# Shaping a minibinder for a DUF2004 protein

The starting design is a 63-residue minibinder that lays its first strand alongside a strand of the target, a DUF2004 domain-containing protein from Oceanirhabdus. Its first helix rests against a target helix. All structures and changes in binding described here are predictions, not measurements.

Target: MLKQELIDFLNDNNLEFIDILKDEEDYTIFRMSYKFDKLELEGANAYADEECDGDKDEWNYDFFLPYLNDMAVDNVNDILDDFCEDELDFQFIAFDVPIEETKYNDFICSISIKDNGVNLEEYLLEVME

Starting design: MRYRRFDLMRYGKRLIFLAPEDLPDRDVPEAIREFAEEVLRDPDWDEPSAEQVRAFLDAFLAR

Predicted complex (target, then binder):
Amino acid sequence: MLKQELIDFLNDNNLEFIDILKDEEDYTIFRMSYKFDKLELEGANAYADEECDGDKDEWNYDFFLPYLNDMAVDNVNDILDDFCEDELDFQFIAFDVPIEETKYNDFICSISIKDNGVNLEEYLLEVME
Amino acid sequence: MRYRRFDLMRYGKRLIFLAPEDLPDRDVPEAIREFAEEVLRDPDWDEPSAEQVRAFLDAFLAR
């Protein structure tokens, strides 16, 4: 079910298509990244500065990185909902934002016809190596 | 203890799974699957708290 329309839509919404894990007539499983812009990173920074009373580990792991995670998940949900409308279903699993590279949040995603029984967790090991 | 966070969006429902950092990668997919099945089975489930996730993990690891 992979379509150039999907790849173009992701690129138009500042998502980076990475590759395909599975492509069938009724569904596709793919990887992509959400890329944080400067304002989003500054916002997460400001949030962590405001909320954190503790050390740098608390600043990163309790405030900064979860803020980025939440923002990416919310935005990806809105973007994929827009693509699917009432015609398709989507799922995703978002990984945490790595402390070594905070500019990206990685996802595995599925887009499918309604009532398709895709299980994304079956593809996690292929991605987590 | 630190955790690896996985945010799942499945059929319009959001779920946050916290895997202990020392949980081997090979066990993560099954842990996520069983957690999602357990939470989605609950008709009142909407978005589980961090406490509910930890309680599940404690039970899963004791098996």

Binder Arg5, Asp7 and Met9 form backbone hydrogen bonds with target Asp96, Ala94 and Phe92, while binder Pro29 lies against target Glu121, Leu124 and Leu125. Each design is compared with the parent sequence, the best found up to that point.

## Design 1

Q: Binder Arg14 forms salt bridges with target Asp70 and Asp74, Asp25 meets target Met128, and Arg26 grazes target Leu125. What does p.Arg14Gly + p.Asp25Trp + p.Arg26Glu do?

A: Predicted affinity is about the same, and the parent stays. Gly14 loses both bridges, while Trp25 and Glu26 keep the old contacts. The bridges may be dispensable.

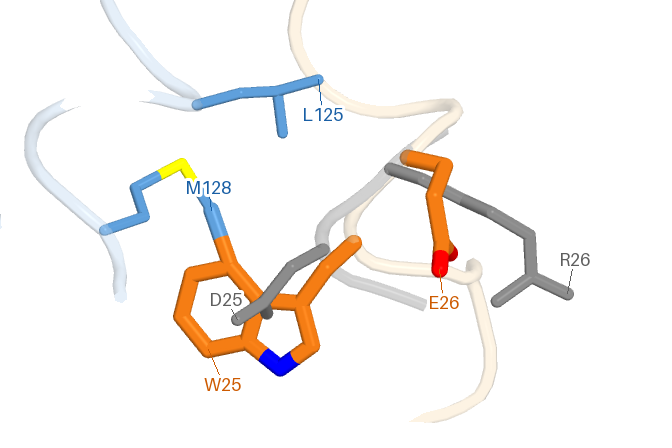
Swaps p.Asp25Trp + p.Arg26Glu by target Leu125 and Met128, with old side chains gray, new ones orange and target residues blue. Only one of the repeated predictions is pictured each time, with dashes for its possible hydrogen bonds; a bond that most other predictions lack is treated as absent in the text.

## Design 2

Q: Binder Leu8, Arg26 and Arg33 touch target Ile93, Leu125 (lightly) and Glu121, respectively. How does p.Leu8Phe + p.Arg26Leu + p.Arg33Glu fare?

A: It is predicted to bind far worse, with no reliable placement, and is dropped. Glu33 may repel target Glu121, though no swap is isolated.

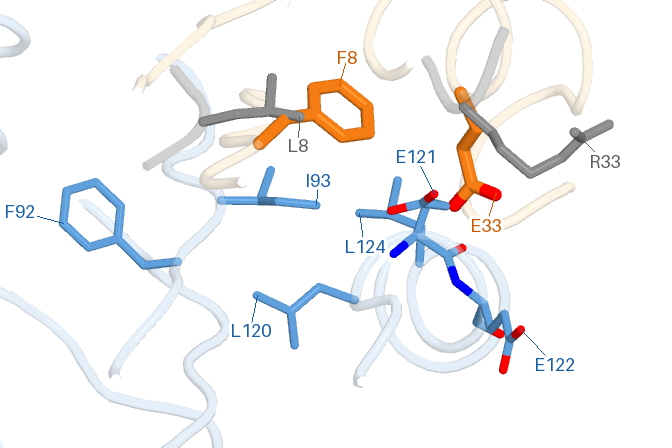
Swaps p.Leu8Phe + p.Arg33Glu, overlaid on the parent's pose, near target Ile93 and Glu121.

## Design 3

Q: Binder Phe6 rests on target Ile93 and Phe95; Phe35 has no lasting target contact. What follows from p.Phe6Met + p.Phe35Tyr?

A: Predicted affinity decreases sharply and the docking becomes uncertain, so the parent stays. Flexible methionine may replace the ring poorly, or Tyr35 may disturb the binder's fold.

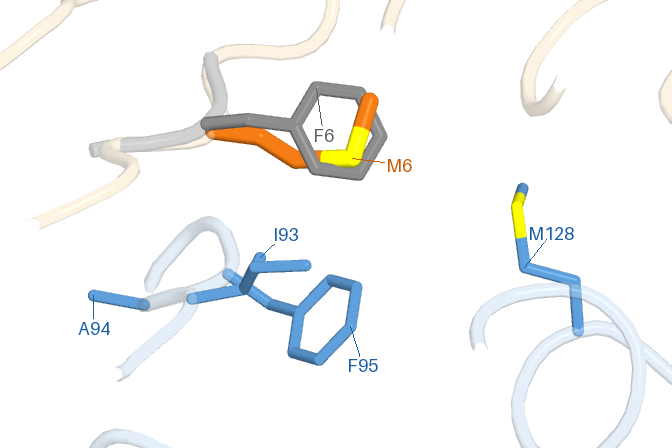
Swap p.Phe6Met by target Ile93 and Phe95.

## Design 4

Q: Binder Asp7 touches target Val73 close to the like-charged Asp70, Pro29 meets the target helix, and Arg54 is off the interface. What about p.Asp7Val + p.Pro29Val + p.Arg54Ile?

A: This is predicted to bind better and becomes the parent sequence. Val7 keeps the Val73 contact and backbone bond without the repulsion, and valine suits a strand. Val29 additionally reaches target Met128; Ile54 makes no contact. Charge relief and extra packing may both contribute.

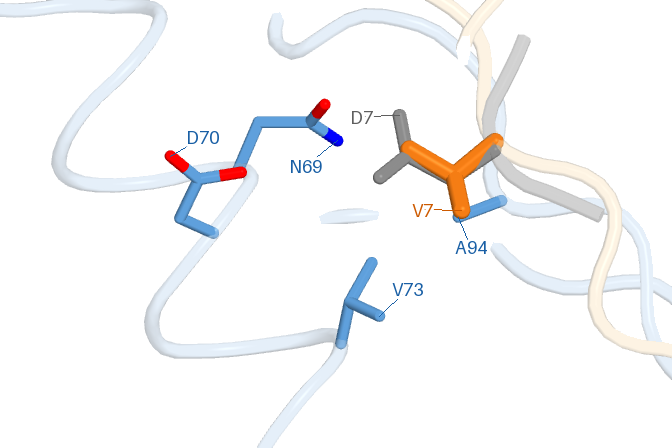
Swap p.Asp7Val by target Asp70, Val73 and Ala94.

## Design 5

Q: Binder Arg5 engages target Pro66, Asn69, Asp70 and Asp96. Binder Glu30 touches target Leu125, and Glu37 lies near target Glu122. What does p.Arg5Asn + p.Glu30Asn + p.Glu37Val bring?

A: It is predicted to diminish binding greatly, leaving no dependable pose, and is discarded. Short, neutral asparagine cannot form the Asp70 salt bridge, one plausible cause.

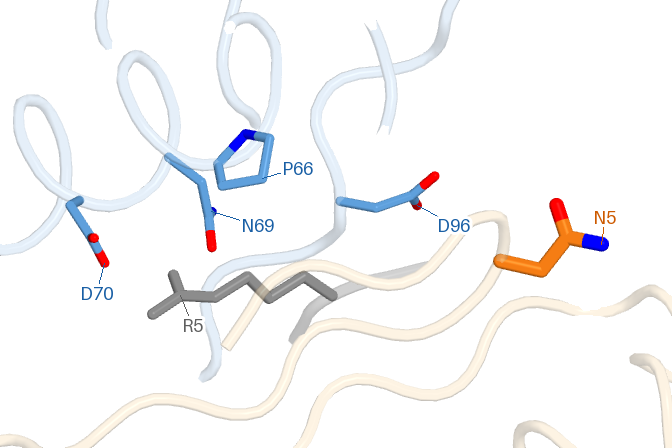
Swap p.Arg5Asn, overlaid on the parent's pose, near target Asn69 and Asp70.

## Design 6

Q: Binder Tyr3 brushes target Tyr61, and Arg5 bridges to target Asp70. How does p.Tyr3Glu + p.Arg5Lys compare?

A: It is predicted to bind much worse and is dropped. Lys5 keeps the bridge and its hydrogen bonds but loses target Pro66, and Glu3 loses contact. These small changes hardly explain the drop, although added negative charge may suit this acidic target poorly.

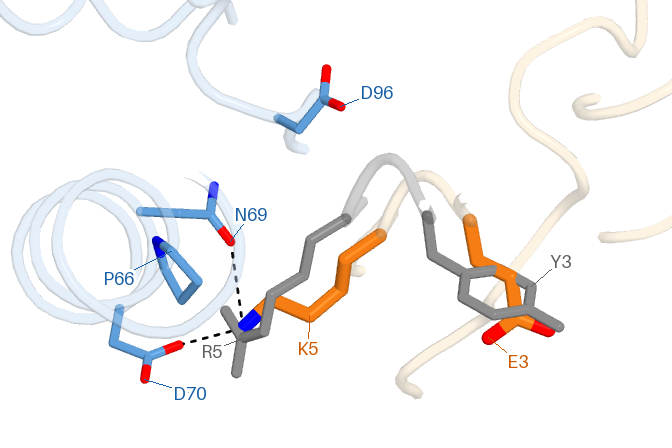
Swaps p.Tyr3Glu + p.Arg5Lys, with target Pro66, Asn69 and Asp70.

## Design 7

Q: Binder Glu21 skims target Tyr61, and Glu37 sits near the like-charged target Glu122. What happens with p.Glu21Gln + p.Glu37Leu?

A: Predicted affinity hardly moves, so the parent stays. Gln21 settles against Tyr61 and Leu37 removes the charge conflict, but these peripheral sites seem to matter little.

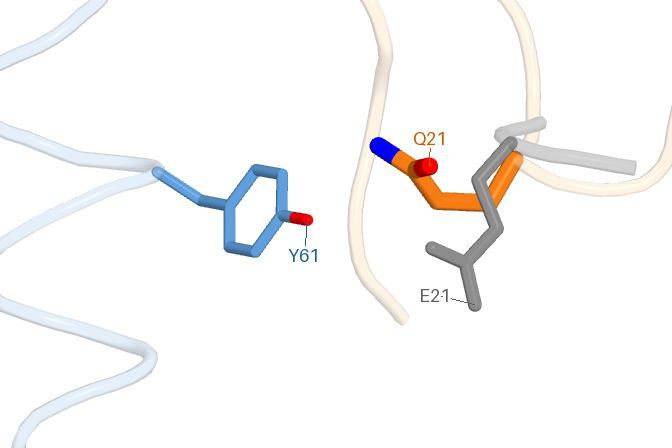
Swap p.Glu21Gln by target Tyr61.

## Design 8

Q: Binder Leu8 lightly touches target Phe92, Ile93 and Glu121, Ala36 grazes that glutamate, and Arg14 bridges to target Asp74. What does p.Leu8Phe + p.Arg14Gln + p.Ala36Arg change?

A: Predicted binding is essentially unchanged, and the parent stays. Phe8 presses on target Ile93, Glu121 and Leu124, and Arg36 bridges to Glu121. The bridges from binder positions 4 and 14 disappear, so gains and losses may cancel.

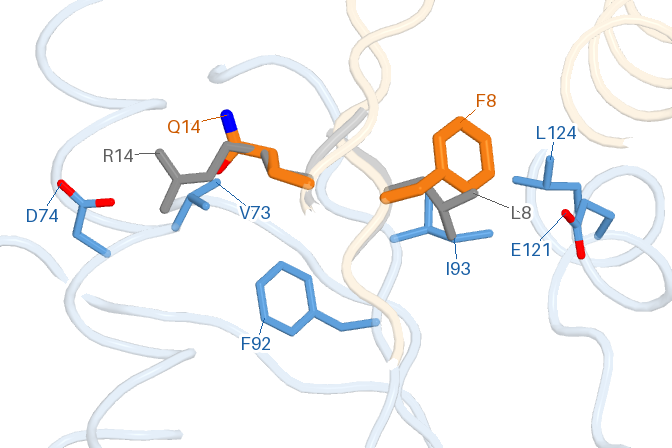
Swaps p.Leu8Phe + p.Arg14Gln by target Asp74, Ile93 and Leu124.

## Design 9

Q: Binder Val7 meets target Val73; Tyr11 touches target Asp89 and hydrogen-bonds to Gln91. How does p.Val7Asn + p.Tyr11Val do?

A: Predicted affinity decreases steeply, with no trustworthy pose, and the swaps are discarded. Asparagine probably suits the nonpolar Val73 poorly, and valine lacks tyrosine's reach and hydroxyl.

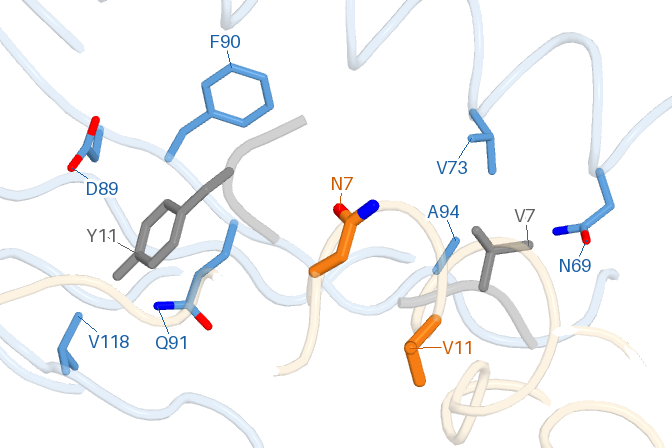
Swaps p.Val7Asn + p.Tyr11Val, overlaid on the parent's pose, near target Val73 and Gln91.

## Design 10

Q: Neither binder Ile32 nor Phe60 holds a lasting target contact. What comes of p.Ile32Leu + p.Phe60Trp?

A: The pair is predicted to boost binding and is carried forward. Binder Leu32 and Leu8 now lean on target Glu121, and binder Tyr11 gains a backbone bond with target Phe90. Trp60 stays off the interface, so altered internal packing may help extend the strand pairing.

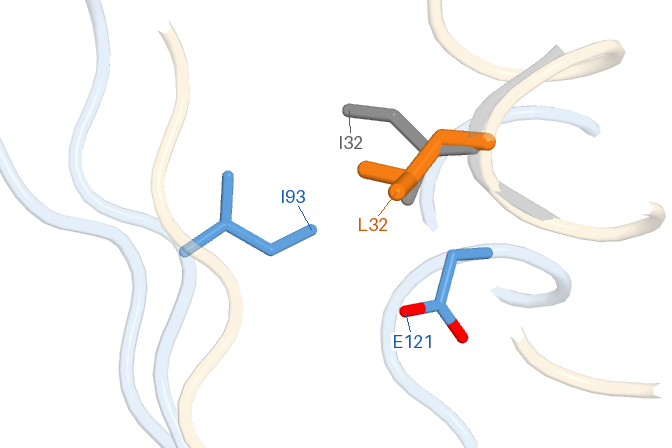
Swap p.Ile32Leu by target Ile93 and Glu121.

## Design 11

Q: Binder Arg5 bridges to target Asp70, Leu8 meets target Glu121, and Tyr11 contacts target Asp89, Phe90 and Gln91. What about p.Arg5Lys + p.Leu8Phe + p.Tyr11Ile?

A: It is predicted to bind far worse, docks unreliably and is dropped. Phe8 was tolerated in design 8, so suspicion falls more on positions 5 and 11.

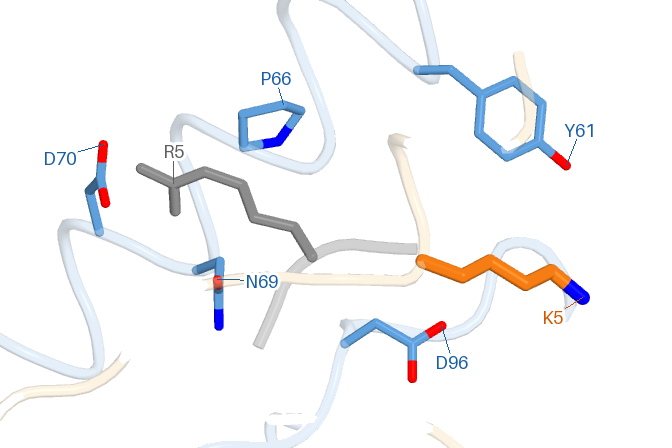
Swap p.Arg5Lys, overlaid on the parent's pose, near target Asn69 and Asp70.

## Design 12

Q: Binder Asp25 grazes target Met128, and Arg33 lies on target Glu121 and Leu125. What does p.Asp25Pro + p.Arg33Phe do?

A: Predicted affinity increases, making this the parent sequence. Pro25 rests on Met128, and Phe33 reaches target Ile93 and Leu120 while still touching Glu121. Together they probably bury more nonpolar surface.

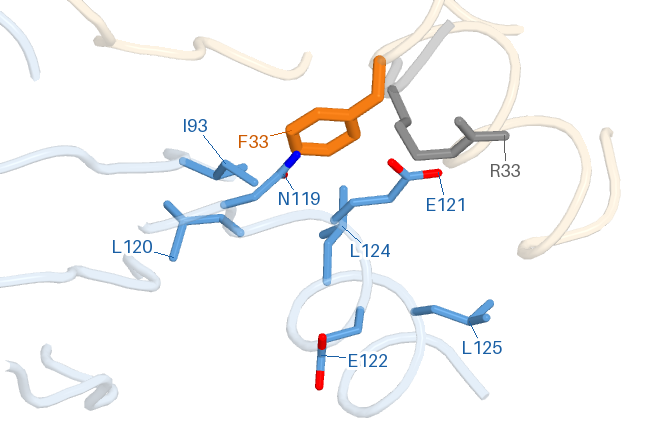
Swap p.Arg33Phe by target Ile93, Leu120 and Glu121.

## Design 13

Q: Binder Arg5 bonds to target Asn69 and Asp70, Met9 touches target Asn77 and Phe92, and Pro25 meets target Met128. How does p.Arg5Ile + p.Met9Val + p.Pro25Phe fare?

A: It is predicted to diminish binding greatly and is discarded. Ile5 keeps only backbone bonds, and Val9 no longer reaches Asn77. Phe25 adds target Leu124, apparently too little to compensate.

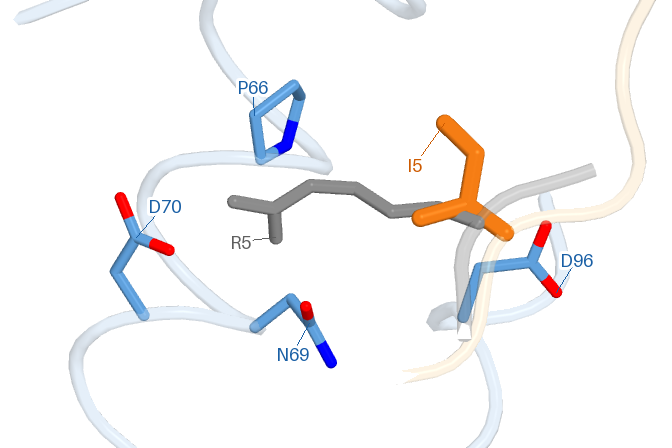
Swap p.Arg5Ile by target Asn69, Asp70 and Asp96.

## Design 14

Q: Binder Arg26 bridges to target Glu129, Val29 meets target Glu121, Leu124 and Leu125, and Phe33 covers target Ile93 and Leu120. What follows from p.Arg26Glu + p.Val29Leu + p.Phe33Arg?

A: This is predicted to bind worse, and the parent stays. Glu26 loses the bridge, Leu29 loses Glu121, and Arg33 leaves the nonpolar patch for target Glu122 and Leu125. Each loss could contribute.

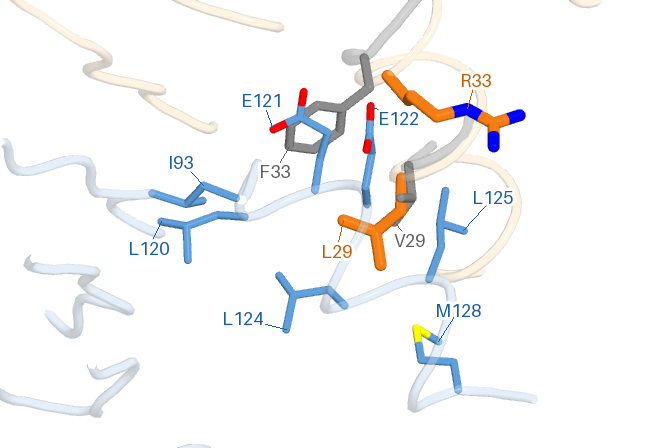
Swaps p.Val29Leu + p.Phe33Arg by target Ile93, Leu120 and Leu125.

## Design 15

Q: Binder Phe6 lies against target Phe95 and Met128; Arg26 contacts target Leu125 and Glu129. What happens with p.Phe6Asn + p.Arg26His?

A: Predicted affinity decreases greatly, no convincing pose emerges, and the pair is dropped. Asparagine likely leaves nonpolar surface uncovered, while histidine is a poor salt-bridge partner.

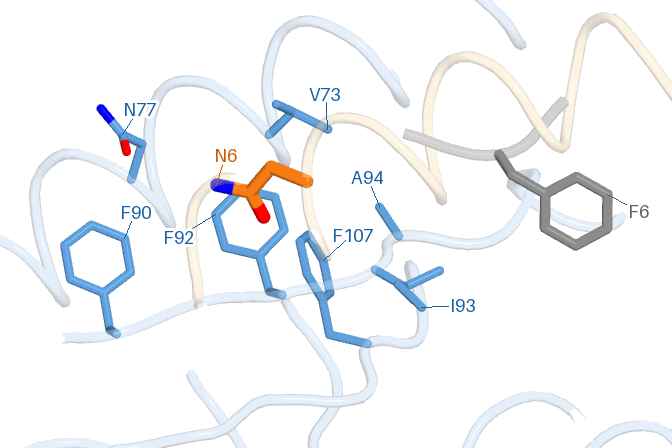
Swap p.Phe6Asn, overlaid on the parent's pose, with target Phe92, Ile93 and Ala94.

## Design 16

Q: Binder Pro25, Val29 and Phe33 cover target Met128, Leu124 and Leu120, respectively. How does p.Pro25Tyr + p.Val29Arg + p.Phe33Lys compare?

A: It is predicted to bind much worse, so the parent stays. Tyr25 adds target Glu129 and Lys33 bridges to target Glu122, but Arg29 loses Leu124, and Lys33 loses target Ile93 and Leu120. Charge pairing seems a poor substitute for nonpolar packing here.

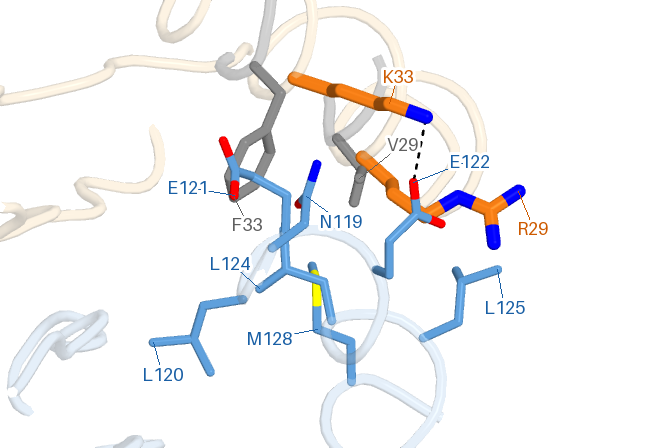
Swaps p.Val29Arg + p.Phe33Lys by target Leu120, Glu122 and Leu124.

## Design 17

Q: Binder Val7 touches target Val73, Arg10 hydrogen-bonds to target Gln91 and the Val118 backbone, and Val29 meets the target helix. What does p.Val7Asp + p.Arg10Leu + p.Val29Leu bring?

A: The swaps are predicted to diminish binding sharply and are discarded. Asp7 again crowds the like-charged target Asp70, Leu10 loses both hydrogen bonds, and Leu29 trades target Glu121 and Leu125 for Met128. All three may share the cost.

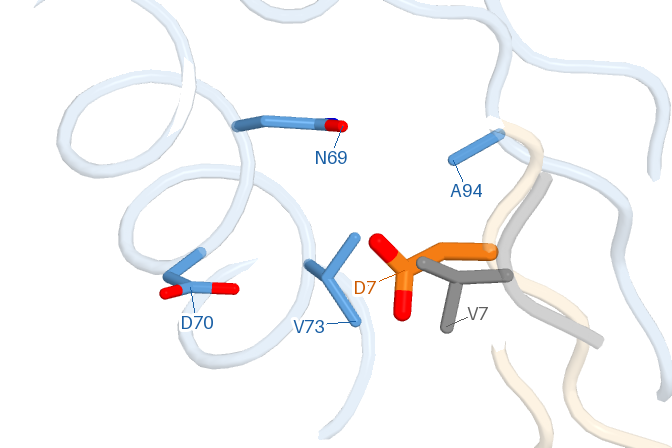
Swap p.Val7Asp by target Asp70 and Val73.

## Design 18

Q: Binder Arg4 brushes target Asp96 and Met128, while Phe6 rests on target Phe95 and Met128. What about p.Arg4Phe + p.Phe6Gln?

A: It is predicted to bind far worse, without a reliable placement, and is dropped. Every replacement of Phe6 accompanies a large loss, suggesting the ring matters, though none is tested alone.

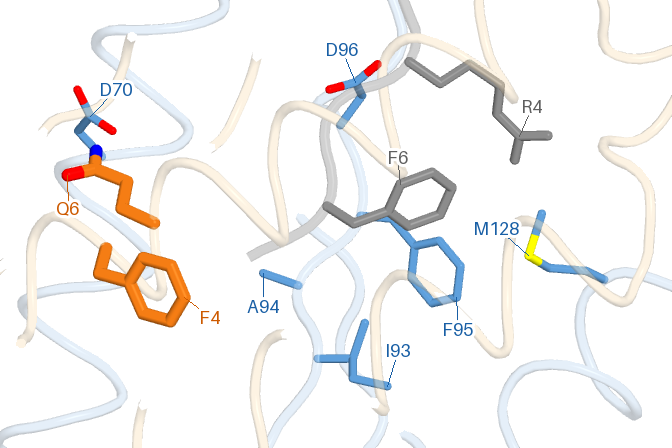
Swaps p.Arg4Phe + p.Phe6Gln, overlaid on the parent's pose, near target Phe95, Asp96 and Met128.

## What this target wants

Design 12 is the best overall, with a confidently modelled interface, and is predicted to bind far better than the start. It carries p.Asp7Val + p.Asp25Pro + p.Pro29Val + p.Ile32Leu + p.Arg33Phe + p.Arg54Ile + p.Phe60Trp.

Final design: MRYRRFVLMRYGKRLIFLAPEDLPPRDVVEALFEFAEEVLRDPDWDEPSAEQVIAFLDAWLAR

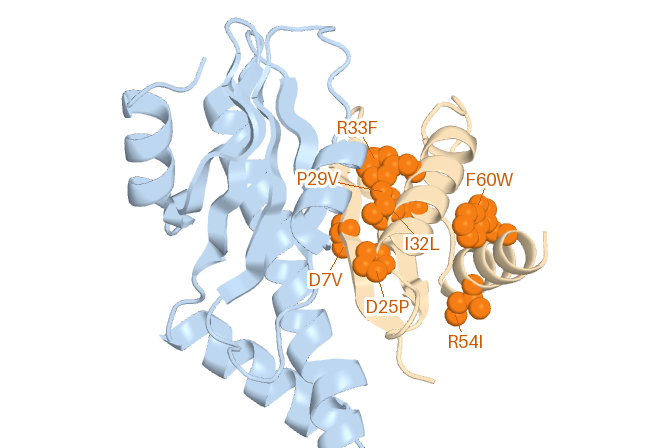
The final complex, with the target pale blue, the binder pale orange and side chains that differ from the start as orange spheres.

Because the swaps come in groups, each position's role is an inference. The predictions favor a binder strand paired with target Phe92 to Asp96. Along it, they favor Arg5 for target Asn69 and Asp70, aromatic Phe6 for Phe95 and Met128, and uncharged Val7 for Val73. They also favor keeping the long Met9 and the hydrogen-bonding Arg10 and Tyr11.

On the binder's helix, they favor compact Pro25 and Val29 with aromatic Phe33, covering target Ile93, Leu120, Leu124, Leu125 and Met128. Binder positions 14, 21 and 37 appear more forgiving. The predictions argue against an acid at binder position 7, polar residues at 6, charges at 29 and 33, and replacing Arg5, even with lysine.